Scientist: The target is a DUF4258 domain-containing protein from Actinomycetota: MTADYNFTVAGLRRVLSRDLSPAAVWQVLGSDRRVIRRADPYVLVIGISDTGDYLAVLVQPAGEDDGEDLGWDVVDARPLDEQEREAFNKITGRTP

The starting binder is a nanobody, numbered sequentially along its chain: EVQLVESGGGLVQAGGSLRLSCVASGINLDRRLLAWYRQPPGNERDWVATIFEGRTYYADSVKGRFTVSRDNAKNTLYLQMNSLEPEDTATYYCWDVFYNIWGQGTLVTVSS

Predicted complex (target, then binder):
Amino acid sequence: MTADYNFTVAGLRRVLSRDLSPAAVWQVLGSDRRVIRRADPYVLVIGISDTGDYLAVLVQPAGEDDGEDLGWDVVDARPLDEQEREAFNKITGRTP
Amino acid sequence: EVQLVESGGGLVQAGGSLRLSCVASGINLDRRLLAWYRQPPGNERDWVATIFEGRTYYADSVKGRFTVSRDNAKNTLYLQMNSLEPEDTATYYCWDVFYNIWGQGTLVTVSS
Repeated sequence: MTADYNFTVAGLRRVLSRDLSPAAVWQVLGSDRRVIRRADPYVLVIGISDTGDYLAVLVQPAGEDDGEDLGWDVVDARPLDEQEREAFNKITGRTP
Repeated sequence: EVQLVESGGGLVQAGGSLRLSCVASGINLDRRLLAWYRQPPGNERDWVATIFEGRTYYADSVKGRFTVSRDNAKNTLYLQMNSLEPEDTATYYCWDVFYNIWGQGTLVTVSS
């Protein structure tokens, strides 16, 4: 159902330094309406939190332990600017 | 304004080498998550390489032939391309992944 996400130490620090809540980050990662950009092994997940915050969330594979995937680590996140929010809404069919 | 500008593309014979440059203005490339992508004629953009905080990653099709590097003093990202094949023909783009900033691209044509 849901992918396993965790913060790296640096990722949590970066998110908090931008005054973003970890809950909003989780909400974006679990959102039905997301835009995905890839630069392997990194993935950028763009979405909207339950409170309406538009975020870009950067994740990487957490690796494997004895052949089992450990899920994804959140390494950074940031809010979208106005132009980016407009583009997201256009791509996903969302009205303001 | 933030810009990324690619250069160094051209016509090269198969087996040859070429170095692409991506010069940034308005942002500092140091430690940023950067990628090279390429778009073959009539096709979608394909991932080529990633550099983040000194770590580098390559698509299987270019491993061992292409090398990405960063010169912080010149605020420039490089892609060194060796042992070029006709299948490497594409417009090459540099991309600041996290901030979603693309260059306008530079064309590489590899002739047999």

Where do they meet?

Colleague: On target strands carrying R37, Y42, L44, L58, D76 and R78, the loop at D40 and P41, and helical R14. The binder's CDR2 gathers around target Y42, while CDR3 lies across the strands. All structures and binding effects here are model predictions, not experimental findings.

Scientist: True or false: E53R makes the nanobody a weaker binder.

Colleague: False, it is predicted to bind more strongly, and becomes the baseline. This CDR2 substitution replaces a salt bridge to target R14 with two neighboring positive charges, and binder N100 loses its contact with target R37. The contacts don't explain the gain.

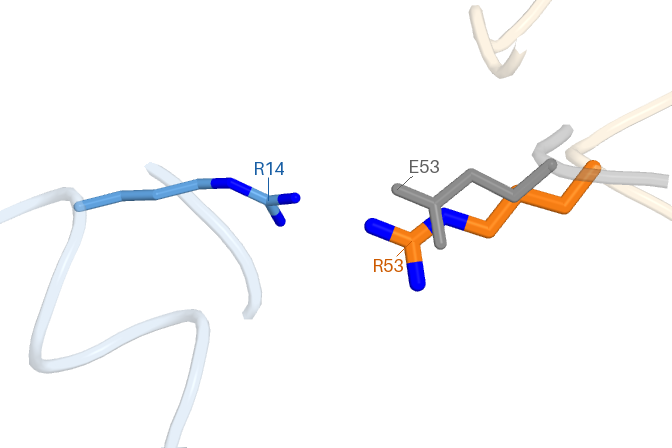
E53R beside target R14, with the old side chain gray, the new one orange and target residues blue. These views use one predicted model apiece and draw its polar contacts as dashes; only those that persist from model to model count as bonds in the text.

Scientist: Suppose F52L were introduced. What would happen to binding?

Colleague: Probably little change, so the baseline stays. Leucine rests against target Y42 as phenylalanine does, although binder T50 and Y57 lose touch with that ring. This CDR2 contact apparently doesn't require an aromatic side chain.

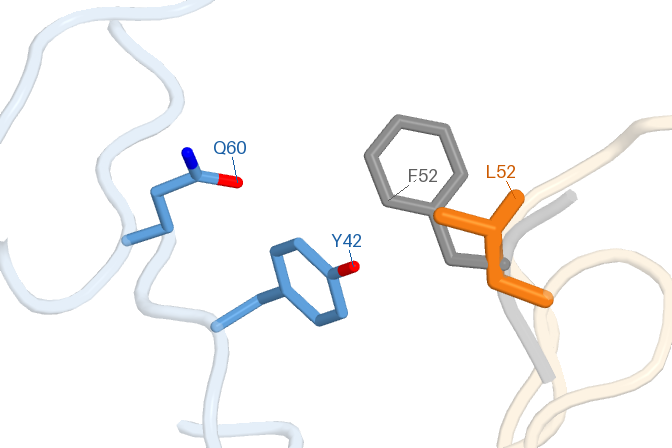
F52L with target Y42 and Q60.

Scientist: Does the F52Y/Y57H/Y99L variant still hold onto the target as well as the baseline?

Colleague: No, it is predicted to hold less well, in a shifted pose. In CDR2, Y52 and H57 add hydrogen bonds to target D76 and Y42, respectively. In CDR3, L99 gives up tyrosine's contact with target R78 and only grazes A87. Binder L33 and F98 both leave target L58. Those losses may outweigh the new bonds, but no single substitution can be blamed.

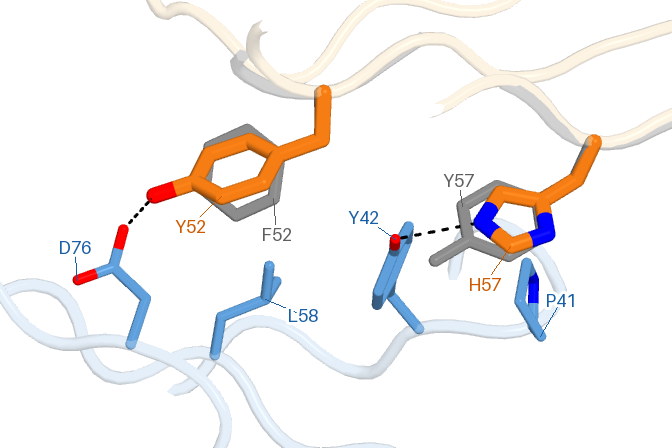
F52Y and Y57H with target P41, Y42, L58 and D76, the old binder overlaid on the new pose.

Scientist: Does D30E/N100D disrupt association?

Colleague: Yes, the modelled association weakens. Position 30 in CDR1 makes no steady contact either way. In CDR3, the loosely engaged asparagine becomes an aspartate that forms a salt bridge with target R37 but also sits near E84. In this pose, repulsion may offset the attraction.

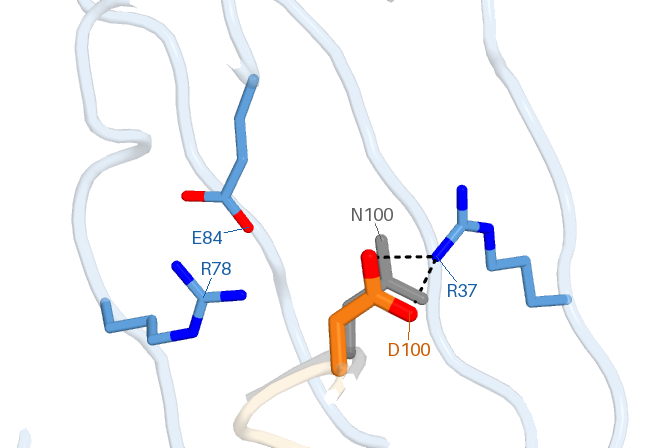
N100D with target R37, R78 and E84.

Scientist: Does F98L sacrifice binding strength?

Colleague: Yes, predicted strength falls. This CDR3 phenylalanine touches target L44, L58, D76, A77 and R78. Leucine keeps D76 and R78, including the backbone hydrogen bond to R78, but loses the rest, while binder Y99 gains a hydrogen bond to target R18. With the loop seated this way, leucine seems too small to cover the hydrophobic patch.

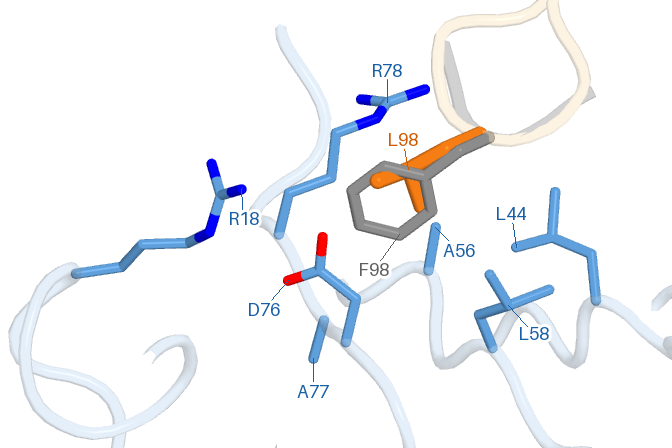
F98L with target R18, L44, L58, D76, A77 and R78.

Scientist: True or false: R53I makes it a weaker binder.

Colleague: True, it is predicted to be much weaker. The binder adopts a different pose, with isoleucine against target R78, whereas arginine sits near R14. A long polar side chain may suit this charged area better, though the changed pose makes a local explanation uncertain.

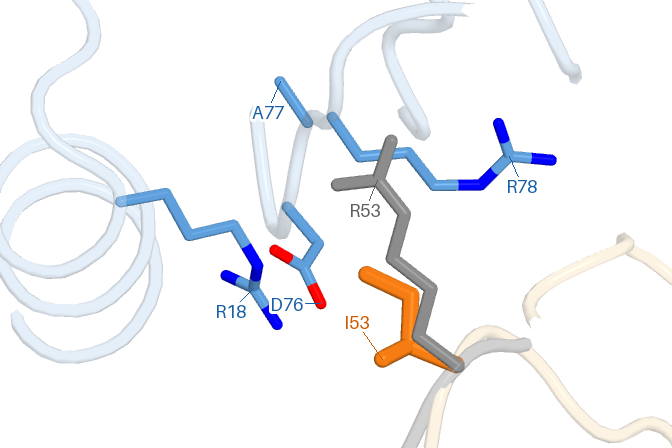
R53I with target R18, D76, A77 and R78, the old binder overlaid on the new pose.

Scientist: Suppose we introduced Y57H/F98L. What would happen?

Colleague: Binding would probably weaken a great deal. L98 again loses target L44, L58 and A77, and H57 keeps target P41 but loses Y42. The drop exceeds that for F98L alone, suggesting that histidine adds a cost in this setting.

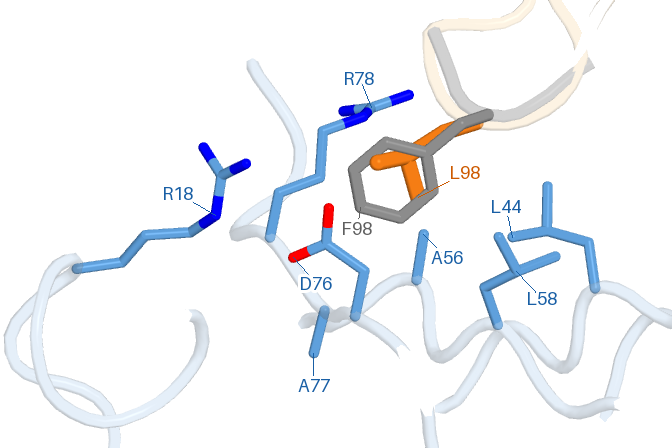
F98L with target R18, L44, L58, D76, A77 and R78.

Scientist: Does the Y57P variant hold on as well as the baseline?

Colleague: No, its predicted hold is weaker. Tyrosine spans target P41 and Y42, while proline reaches only P41. Losing the ring-to-ring contact is a plausible cause, and proline may also strain the CDR2 backbone.

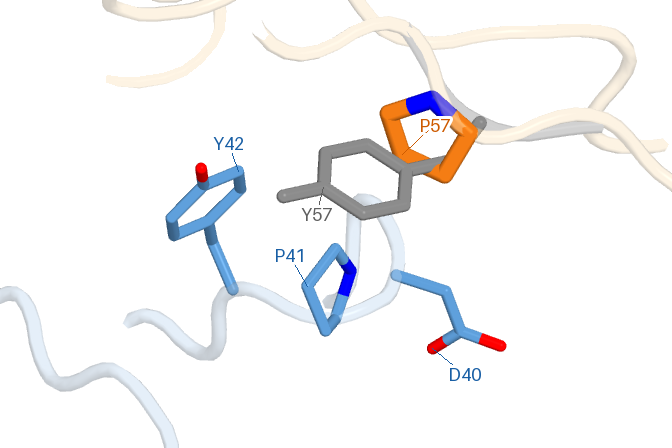
Y57P with target D40, P41 and Y42.

Scientist: Does F52Y/Y57H disrupt association?

Colleague: Yes, association is predicted to suffer, so the baseline still carries only E53R. Y52 keeps target Y42, adds L58 and hydrogen-bonds to D76, while H57 retains P41 and Y42. Binder T50 loses a hydrogen bond to the backbone of target A39, but the contacts offer no clear account of the decline.

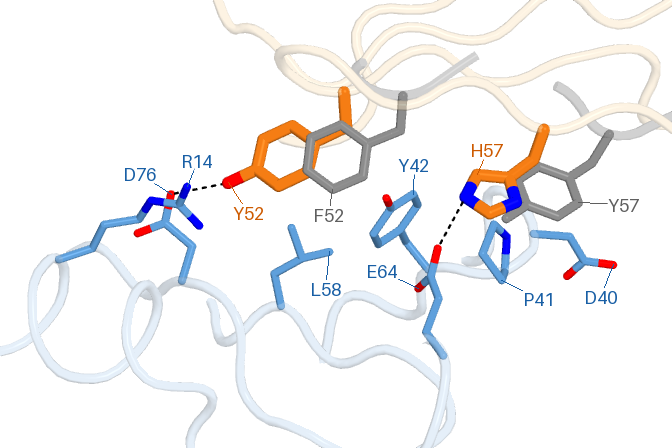
F52Y and Y57H with target P41, Y42, L58 and D76.

Scientist: Does Y57H/Y99L/N100D sacrifice strength?

Colleague: Yes, the predicted loss is large. H57 adds a hydrogen bond to target Y42, L99 trades target R78 for E84, and D100 touches target R37 without a salt bridge. Binder Y37 and T50 lose hydrogen bonds to the backbone of target R38 and A39, and binder W95 leaves target R37. Together, the substitutions seem to loosen the grip along that strand.

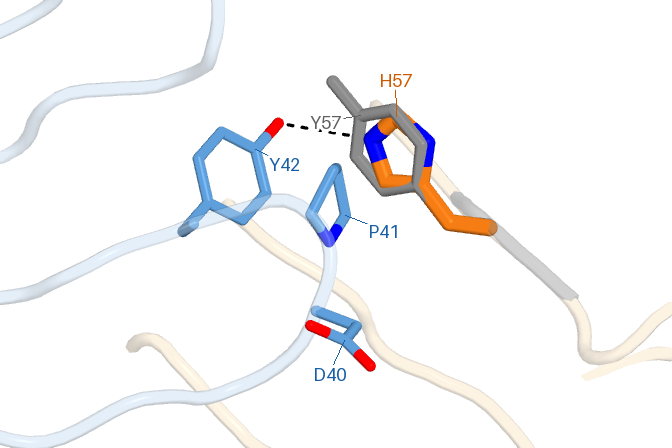
Y57H with target D40, P41 and Y42, the old binder overlaid on the new pose.

Scientist: True or false: F98L/Y99L makes it a weaker binder.

Colleague: False, predicted binding strengthens, and this design becomes the baseline. The pose shifts. L98 leaves the site around target L58, D76 and R78 to nestle among L44, I46, L80 and E84, and its backbone hydrogen bond moves from R78 to R37. L99 moves from target R78 to E84. In CDR1, binder R32 gains a salt bridge to target E84, though it also nears R78, and binder G26 hydrogen-bonds through its backbone to target Q83.

Since F98L alone is unfavorable, the benefit appears to depend on the pairing. Replacing the neighboring tyrosine may let L98 settle into a hydrophobic site that fits it.

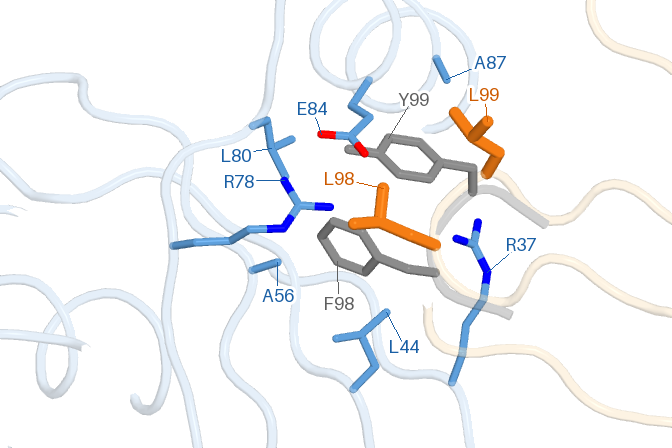
F98L and Y99L with target R37, L44, R78, L80 and E84, the old binder overlaid on the new pose.

Scientist: Suppose F52Y/Y57H/N100D were added to that baseline. What would happen?

Colleague: Binding would likely improve, and all three carry forward. Y52 keeps target Y42 and L58 and adds a hydrogen bond to D76. H57 preserves tyrosine's contacts with target P41 and Y42, including a hydrogen bond. D100 adds a salt bridge to the existing contact with target R37. Each appears in unfavorable designs earlier, so the reseated CDR3 may be what makes them useful, though their individual shares are unknown.

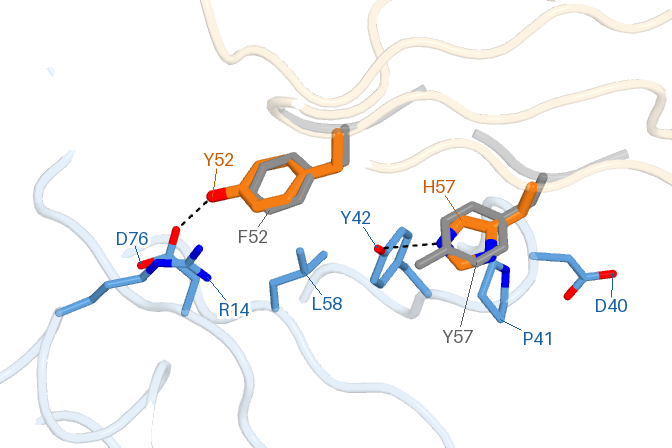
F52Y and Y57H with target P41, Y42, L58 and D76.

Scientist: Does the A35R/Y52I/V97Q variant hold on as well as this baseline?

Colleague: No, its predicted hold is far poorer, and the binder cannot be placed reliably. In the baseline, A35 in CDR1 grazes target A39, Y52 hydrogen-bonds to target D76, and V97 in CDR3 lies against target R37 and L44. Arginine might crowd the interface, isoleucine lacks the hydroxyl, and glutamine brings polarity to a hydrophobic contact. These remain untested possibilities.

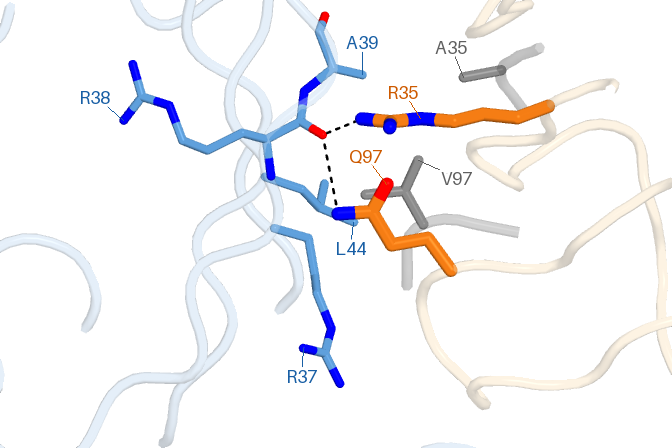
A35R and V97Q with target R37, R38, A39 and L44.

Scientist: Does T50I/L98Q disrupt association?

Colleague: Yes, severely in the prediction, and again the binding geometry is uncertain. T50 in CDR2 touches target Y42 and hydrogen-bonds to the backbone of D40, which an isoleucine side chain cannot do. Glutamine should be a poor match for L98's neighbors, target L44, I46 and L80. Either or both could be responsible.

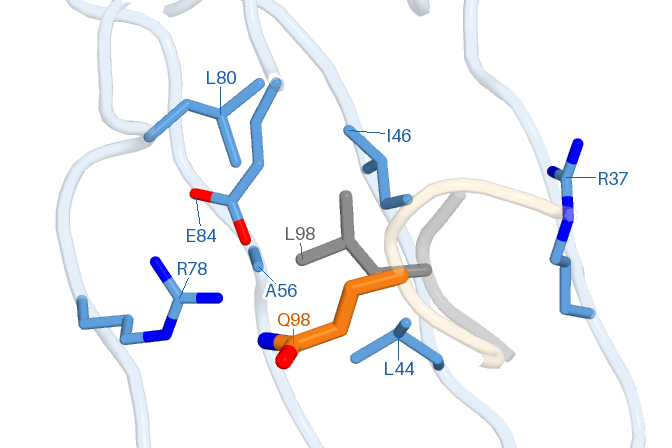
L98Q with target R37, L44, I46, L80 and E84.

Scientist: Does L33E sacrifice strength?

Colleague: Yes, predicted strength drops sharply. This CDR1 leucine covers target Y42 and L44. Glutamate keeps L44 and forms a salt bridge with target R78, but loses Y42 and approaches E84. Binder T50 and Y52 also leave target Y42, and binder Y37 loses its hydrogen bond to target R38. New salt bridges, including those from binder R32 and R55, apparently cannot repay the disturbed hydrophobic center.

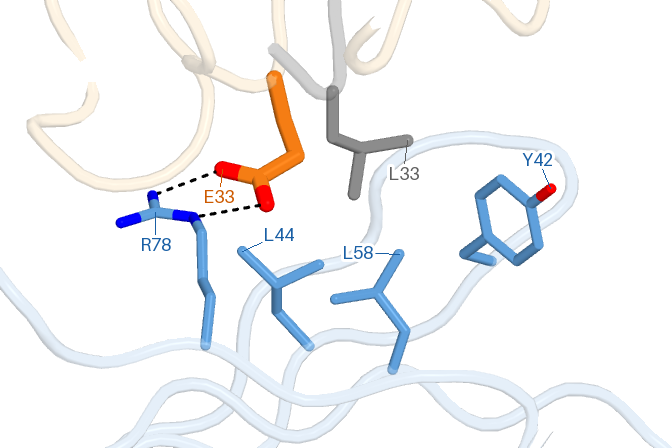
L33E with target Y42, L44, L58 and R78.

Scientist: True or false: L98P/D100Y makes it a weaker binder.

Colleague: True, and by a wide predicted margin. Proline keeps only target L44, losing I46, L80, E84 and the backbone hydrogen bond to R37. It has no amide hydrogen to donate. Y100 touches target R37 but cannot form the salt bridge. Binder L33 and V97 also leave target L44, and binder W95 leaves target R37. Both substitutions plausibly contribute.

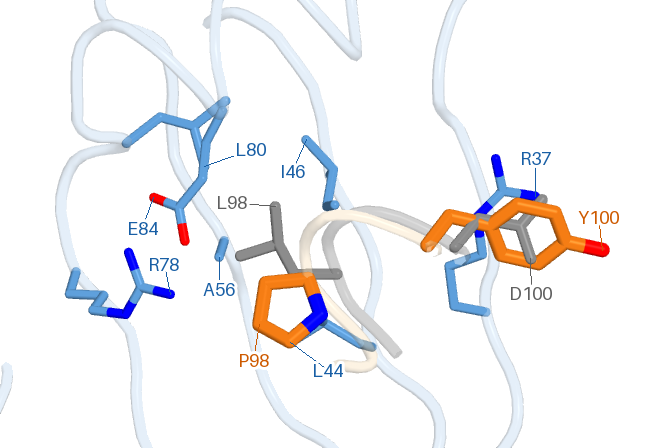
L98P and D100Y with target R37, L44, I46, L80 and E84.

Scientist: Which design is best overall?

Colleague: F52Y/E53R/Y57H/F98L/Y99L/N100D, with a confidently modelled interface and far better predicted binding than the start: EVQLVESGGGLVQAGGSLRLSCVASGINLDRRLLAWYRQPPGNERDWVATIYRGRTHYADSVKGRFTVSRDNAKNTLYLQMNSLEPEDTATYYCWDVLLDIWGQGTLVTVSS

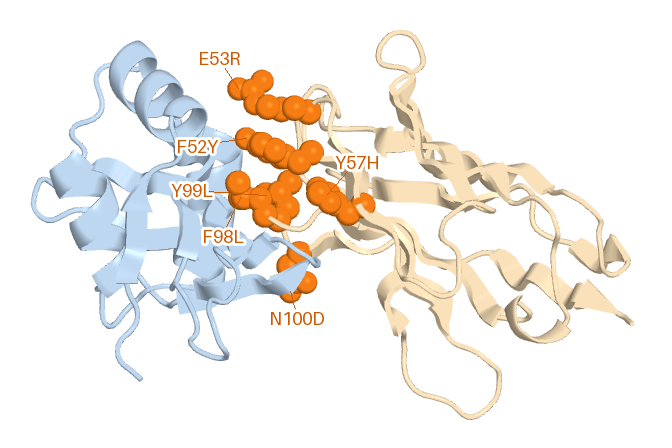
The final complex, with the target pale blue, the binder pale orange and side chains that differ from the start as orange spheres.

Scientist: So what does this target want from a binder?

Colleague: The predictions favor a hydrophobic center with well-placed polar contacts around it. Binder L33 covers target Y42 and L44, while V97 and L98 hydrogen-bond through their backbones to target R37. L98 fills the site formed by target L44, I46 and L80, and is favored when paired with L99.

Around that center, they favor hydrogen-bonding side chains at binder positions 37, 50 and 52, facing target R38, D40 and D76, and a ring at 57 spanning target P41 and Y42. Binder D100 pairs with target R37, and binder R32 with target E84. At 53, arginine is preferred to glutamate or isoleucine, and in the final pose it bridges to target D76 despite nearby R14 and R18.

They argue against a negative charge at 33, proline at 57, and combinations placing glutamine at 97 or 98 or proline at 98. An added salt bridge alone is no assurance of better predicted binding, and a substitution's value can reverse with its neighbors and the pose.